Interviewer: Which surface of the target does the binder cover?

Designer: One face of a helix and the neighbouring strand and loop of a Burkholderiaceae transposase, where acidic side chains lie beside aromatic and small nonpolar ones. All structures and outcomes here are computed, not measured.

Interviewer: The target sequence is: METSDYDGYTLWGHAILQQEGEGILQPERYAASGTITRGGKLIEASGILGLFDSEEEAHHAGLDWARAWVDAHG

The starting binder, a nanobody, is: QVQLVESGGGLVQPGGSLRLSCAASRSLSRGYYSGWYRQAPGKERESVASHFSSGFTRYADSVKGRFTISRDNAKNTVYLQMNSLKPEDTAVYYCTTAEFGGTEYSWGQGTQVTVSS

Backbone model:
């Protein structure tokens, strides 16, 4: 999990190791999601943003999604 | 949703270069992710290159040092510069993007790259 402070919000990037589905060989292993909080309260959460091969990509996806949300709504 | 159209594929000899383009139907400035994937016959689609709005990029090990992803927001276009091409790079190449507010990726139709002598 990675965090960033931005424009008065706390942004969270999550990388969630996926369980293999039966009979599926996938190069992508981390589900990405983003969360936005302010003053310890949930403002917005993205849900699953996609699957990535690396934890670092998933963290960037979550954080960059969250930043874009704040830019559009802040 | 954003419509994506790939172009720039073709037949090239080993060691050659190609530049793929992915034109978007609307501005990419709100997108947080763009990427290139490829699929060879009988194989699963694989990630080739990723570009995040923060500036972070990642490449598959098989193409690192030879391929470069870039984005031109003024032209709403994502590029893949492919150098030192090998027969193993033969595939249909697809671009993909993700926008703010969506959890679904937009995908192009693909462009064929064939590396053969």

Numbering runs sequentially along each chain, with no antibody scheme. Each round edits the best binder so far, the reference. Is F100Y favourable for binding?

Designer: Yes, it is predicted to be favourable, and it becomes the reference. In CDR3, the phenylalanine rests against target A68, W69, A72 and H73. Tyrosine keeps those contacts and also reaches target W65, which may give a fuller fit against the helix.

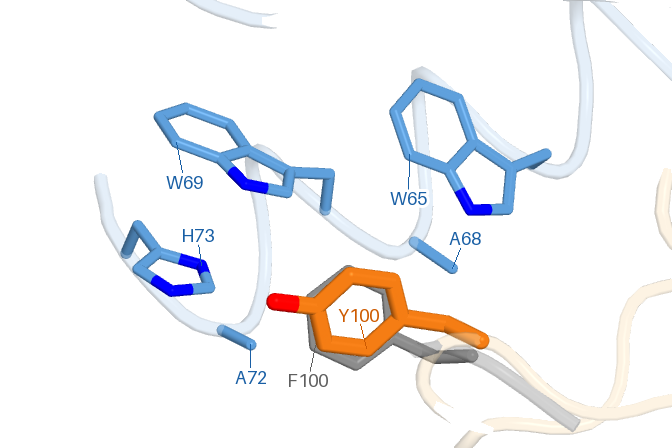
F100Y beside target W65, A68, W69, A72 and H73, with the old side chain gray, the new one orange and target residues blue. Only one of the repeated predictions is pictured each time, with dashes for its possible hydrogen bonds; the description keeps to bonds found in a majority of the models.

Interviewer: Is the Y33D version a better binder than the reference?

Designer: No, it is predicted to be far poorer. This CDR1 tyrosine lies against target F52, and with aspartate the binder has no reliable placement. Trading a ring for a negative charge near an acidic surface is a plausible cause.

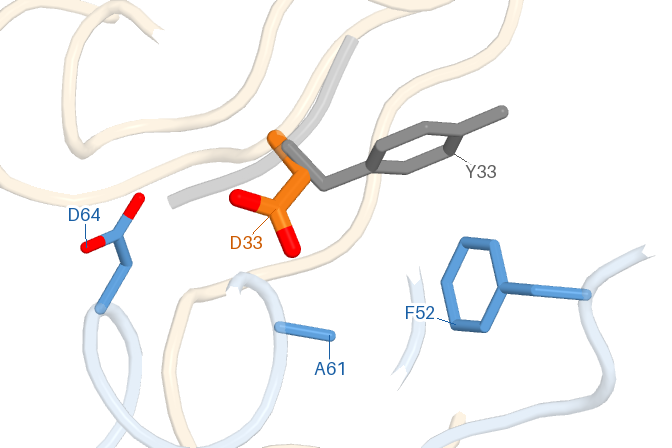
Y33D laid onto the reference pose, near target F52, A61 and D64.

Interviewer: Does S54K strengthen the binder's hold?

Designer: No, predicted binding gets much weaker. The CDR2 serine hydrogen-bonds to target H60 and D64, and its backbone also bonds to D64. With lysine, no convincing complex emerges. Its charge should suit aspartate, so its length may be the problem.

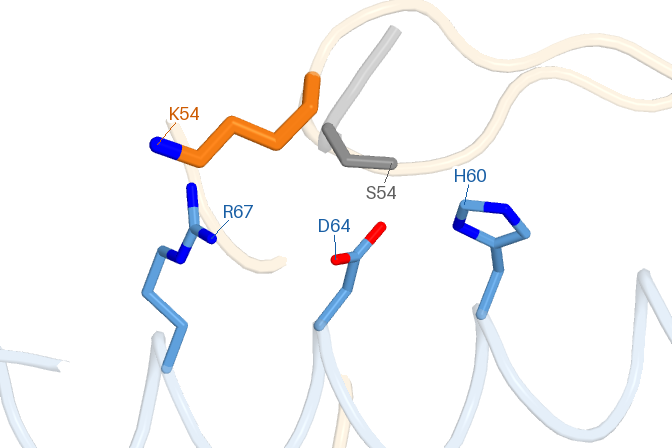
S54K laid onto the reference pose, near target H60, D64 and R67.

Interviewer: Is complex formation favoured or disfavoured by S54Y?

Designer: Disfavoured, in the prediction. Tyrosine keeps the backbone bond to target D64, lies along D64, R67 and A68, and hydrogen-bonds to D71. Those gains apparently fail to repay the loss of serine's side-chain bonds. Binder Y105 also loses its bond to the backbone of target L49.

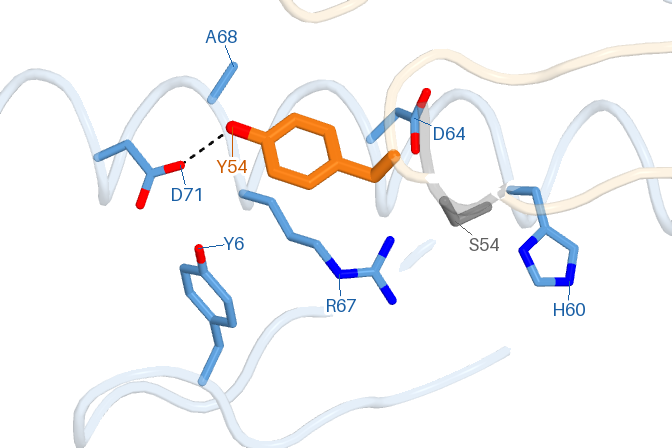
S54Y with target H60, D64, R67, A68 and D71.

Interviewer: I only want variants that improve binding. Does S53K+Y100W qualify?

Designer: It doesn't; predicted binding falls sharply. In the reference, the backbone of CDR2 residue S53 bonds to target D64, and binder Y100 covers the helix from W65 to H73. The variant cannot be placed with confidence, and neither edit can be blamed separately.

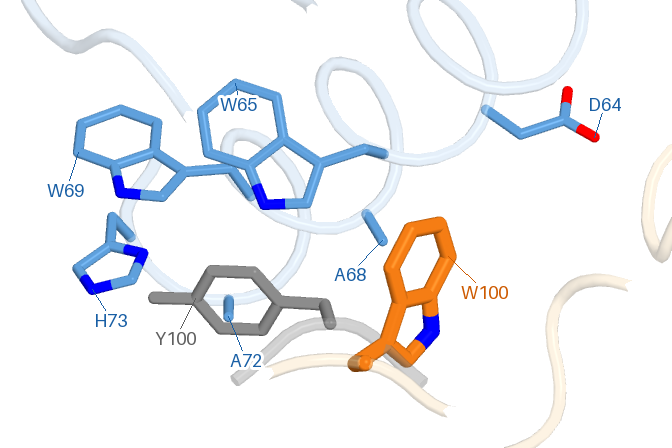
Y100W with target W65, A68, W69, A72 and H73.

Interviewer: Is S54V a favourable edit?

Designer: No, it is computed to be very unfavourable, with no dependable bound arrangement. Valine is fairly small, but it is branched and lacks the hydroxyl that bonds to target H60 and D64. This site seems to need polarity as well as compactness.

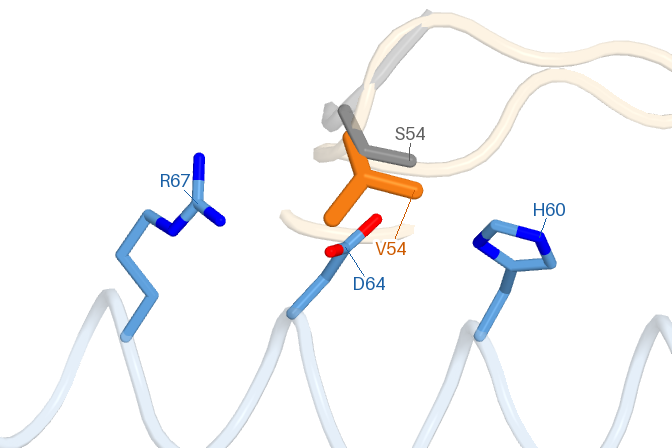
S54V laid onto the reference pose, near target H60, D64 and R67.

Interviewer: Does Y32W+Y100A make a better binder than the reference?

Designer: Yes, it is the better binder in the prediction, and both edits carry forward. In CDR1, tryptophan keeps tyrosine's contacts with target A61, D64 and W65 and adds L49, while alanine at binder position 100 retains only target A68.

Elsewhere, binder T103 gains contact with target S46 and L49, and binder Y105 settles against L49. Binder Y33 leaves target F52, and binder R58 leaves target S54. Better burial of the nonpolar L49 may outweigh the losses, but neither edit alone can take the credit.

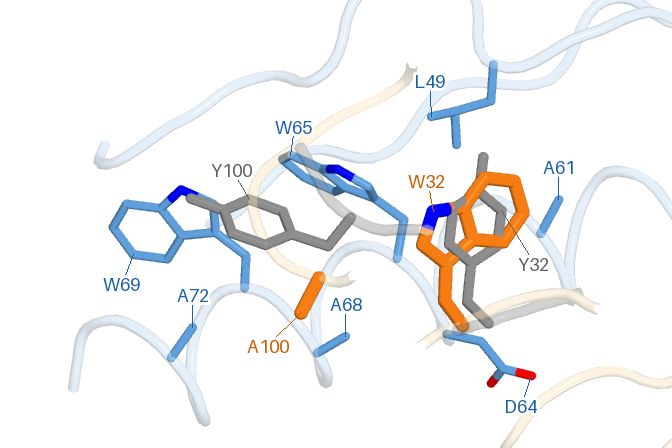
Y32W+Y100A with target L49, A61, D64, W65 and A68.

Interviewer: Does S50K strengthen the hold on the target?

Designer: Yes, it strengthens predicted binding and joins the reference. This CDR2 serine hydrogen-bonds to target E57, whereas lysine lies against E57 and forms salt bridges with both it and target D53. A long, positive side chain seems well matched to that acidic pair.

Binder R58 shifts its salt bridge from target E57 to E56. Binder W32 and A100 gain contact with target F52 and W69 respectively, while binder T103 leaves target S46.

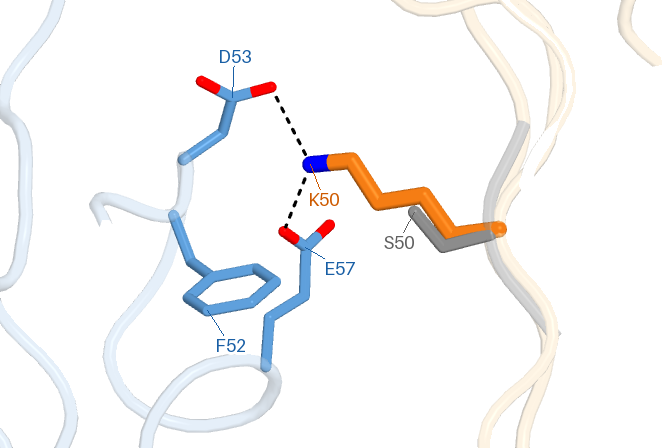
S50K with target F52, D53 and E57.

Interviewer: Does R30N+Y105G favour or disfavour the complex?

Designer: It is predicted to disfavour it. Position 30 in CDR1 only grazes the helix with either residue. In CDR3, Y105 rests on target L49 and bonds to its backbone, while glycine makes no lasting contact. Binder A100 also loses target W69. The contacts point towards Y105G, though this round cannot separate the edits.

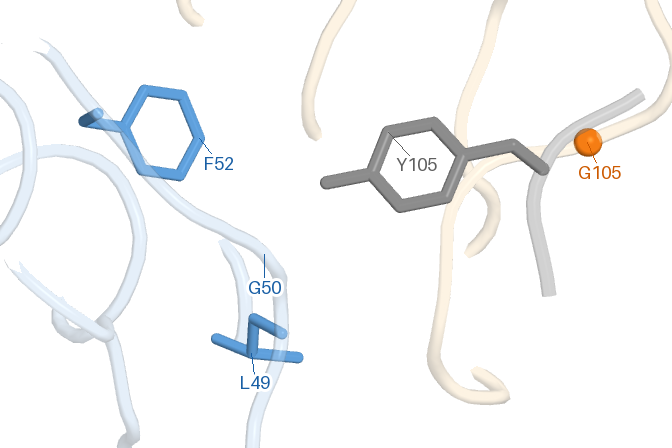
Y105G with target L49, G50 and F52.

Interviewer: Does W32S qualify as an improvement?

Designer: It doesn't; expected binding drops steeply. The tryptophan spans target L49, F52, A61, D64 and W65, bridging strand and helix. Serine probably leaves that largely nonpolar space unfilled, and the binder's position becomes uncertain.

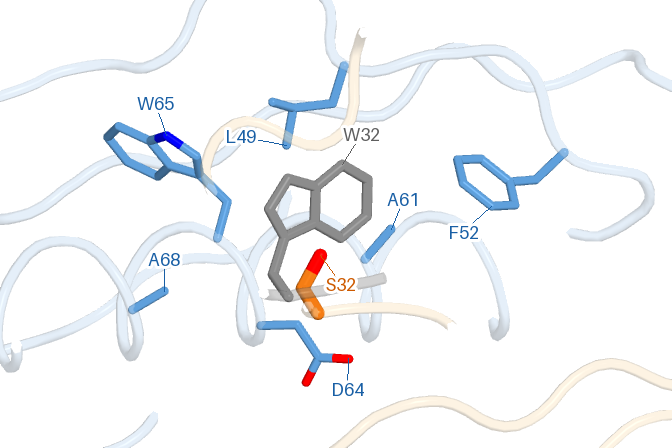
W32S with target L49, F52, A61, D64 and W65.

Interviewer: Would you call A100F favourable?

Designer: It is predicted to be neutral, so alanine stays. Both residues make a backbone hydrogen bond to target W65 and touch A68 and W69. The ring adds packing against target W65, A72 and H73, and the contacts don't explain why that brings no gain.

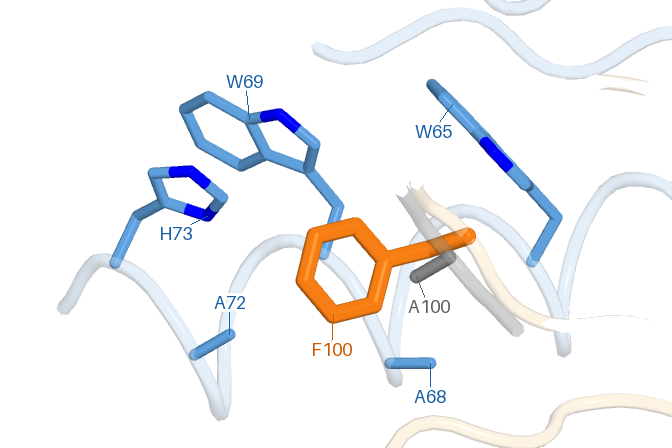
A100F with target W65, A68, W69, A72 and H73.

Interviewer: Is the version with Y105G alone better than the reference?

Designer: No, it is modelled as a far poorer binder. The packing and hydrogen bond at target L49 disappear again, as does binder A100's contact with target W69. Glycine may also make CDR3 too flexible. The milder loss with R30N present suggests some compensation, which the contacts don't account for.

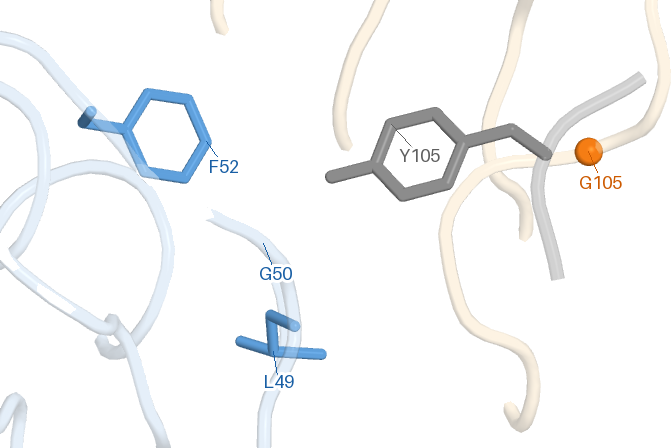
Y105G beside target L49, G50 and F52.

Interviewer: Does F52H tighten the binder's grip?

Designer: No, predicted binding gets much weaker. The binder's F52, in CDR2, sits against the target's F52, E57, H60 and A61. Histidine gains a hydrogen bond to E57 but loses H60, and its smaller, more polar ring probably fills the site less well.

The binder also loses the links from its S53, R58 and A100 to target D64, E56 and W69 respectively, although its T103 regains target S46.

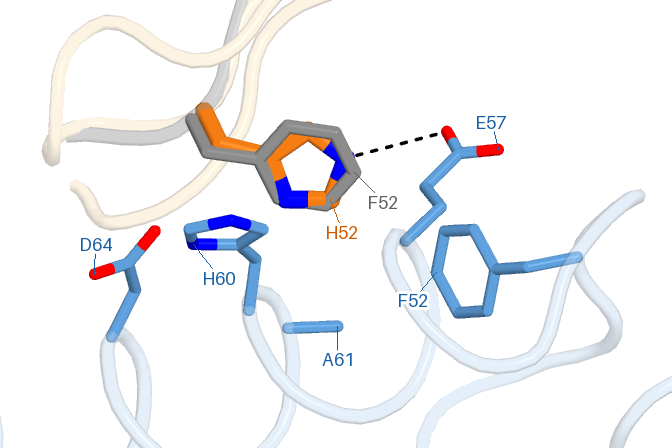
Binder edit F52H with target F52, E57, H60, A61 and D64.

Interviewer: Is complex formation favoured or disfavoured by K50S+F56L?

Designer: Strongly disfavoured, by prediction. Serine replaces the salt bridges to target D53 and E57 with a hydrogen bond to E57. Also in CDR2, F56 covers target E56, E57 and H60, whereas leucine reaches only H60. Binder W32 and A100 lose target F52 and W69. K50S undoes an earlier gain, so leucine's own cost is unclear.

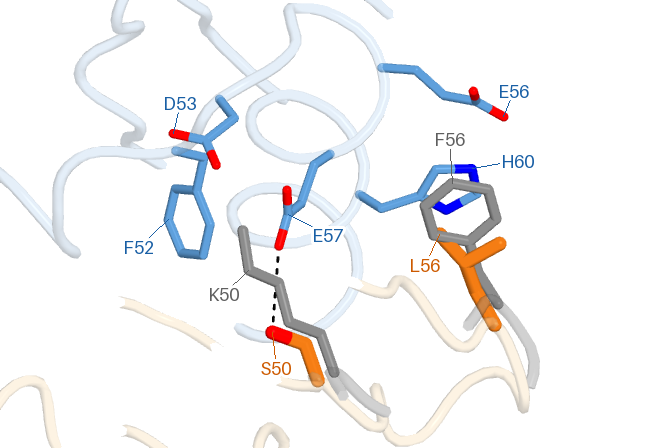
K50S+F56L with target F52, D53, E56, E57 and H60.

Interviewer: If only improved binding counts, does K50Y+A100M qualify?

Designer: It doesn't; computed binding goes far down. Tyrosine touches target F52 and hydrogen-bonds to E57, but cannot form lysine's salt bridges. Methionine meets only target A72, giving up alanine's contacts with W65, A68 and W69. Binder W32 and Y105 also lose packing against target F52 and L49. Either edit could contribute.

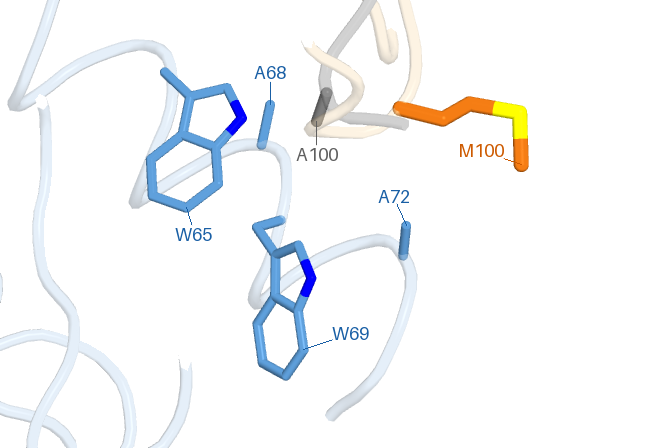
A100M with target W65, A68, W69 and A72.

Interviewer: Is K50Y favourable on its own?

Designer: No, it is predicted to be highly unfavourable even without A100M. Tyrosine again trades the salt bridges for contact with target F52 and a hydrogen bond to E57. Binder R58 takes over the bridges to target D53 and E57, but binder W32 loses target F52 and binder S53 loses its bond to target D64. It seems to matter which position supplies the charge.

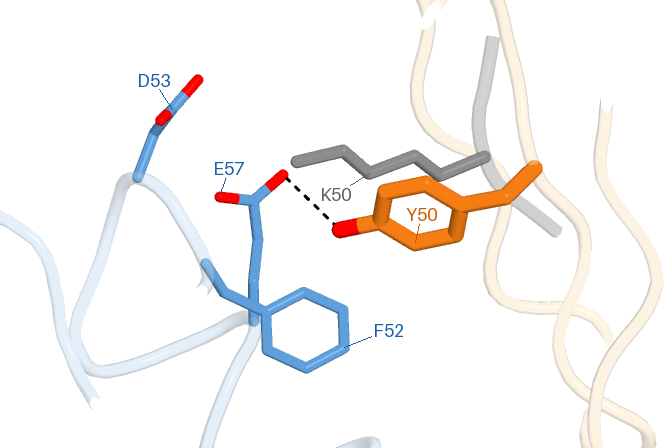
K50Y with target F52, D53 and E57.

Interviewer: Does S54Y strengthen binding in the current reference?

Designer: No, modelled binding gets weaker here too. Tyrosine keeps the backbone bond to target D64 and reaches R67, A68 and D71, but serine's side-chain bond to D64 goes, as does binder A100's contact with target W69. A hydroxyl close to the backbone appears to be worth more than the extra reach.

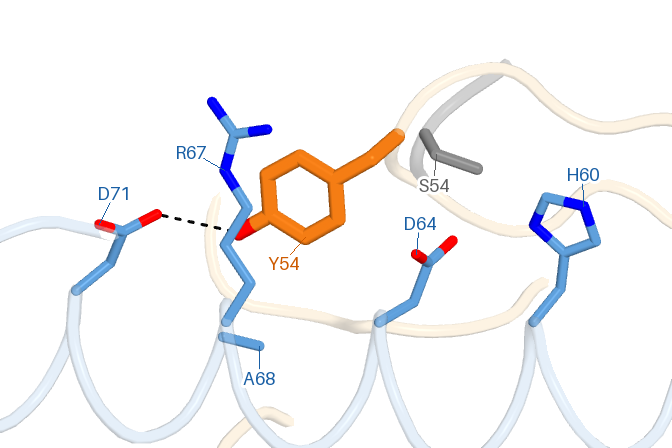
S54Y beside target H60, D64, R67, A68 and D71.

Interviewer: Does Y105K favour or disfavour complex formation?

Designer: Neither; predicted formation is about the same, and tyrosine stays. Lysine only brushes target L49 and G50, without tyrosine's hydrogen bond. Binder T103 gains target S46, while binder W32 and A100 lose target F52 and W69. Lost tyrosine contacts alone therefore can't explain glycine's result, and having a side chain here may help preserve the loop's shape.

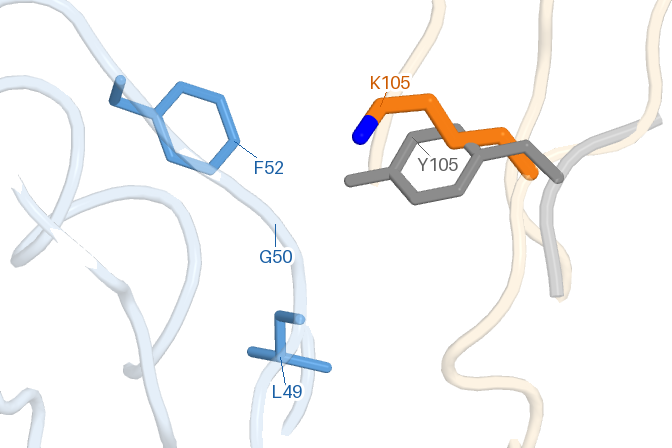
Y105K with target L49, G50 and F52.

Interviewer: Which design comes out best overall?

Designer: The one carrying Y32W+S50K+F100A relative to the start. It is predicted to bind far better than the starting nanobody, with a confidently modelled interface.

Its sequence is: QVQLVESGGGLVQPGGSLRLSCAASRSLSRGWYSGWYRQAPGKERESVAKHFSSGFTRYADSVKGRFTISRDNAKNTVYLQMNSLKPEDTAVYYCTTAEAGGTEYSWGQGTQVTVSS

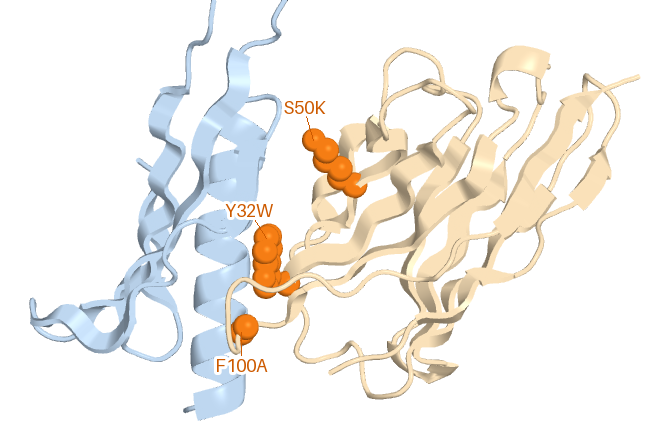
The whole final complex, with the target pale blue, the binder pale orange and the side chains of Y32W+S50K+F100A as orange spheres.

Interviewer: What does this target want from a binder?

Designer: The predictions favour a large aromatic at binder position 32, spanning the target's strand and helix, and lysine at binder position 50, facing target D53 and E57. In the rest of CDR2, they favour a nonpolar ring at 52 and a small hydrogen-bonding serine at 54, with the backbone of 53 and 54 engaging target D64. Binder Y33 rests on target F52, and binder F56 and R58 cover target E56 and E57, though neither of those two is edited alone.

CDR3 is more tolerant, with alanine or phenylalanine serving at 100 and tyrosine or lysine at 105. The predictions argue against serine at binder position 32, aspartate at 33, tyrosine at 50, histidine at 52, larger or branched residues at 54, and glycine at 105.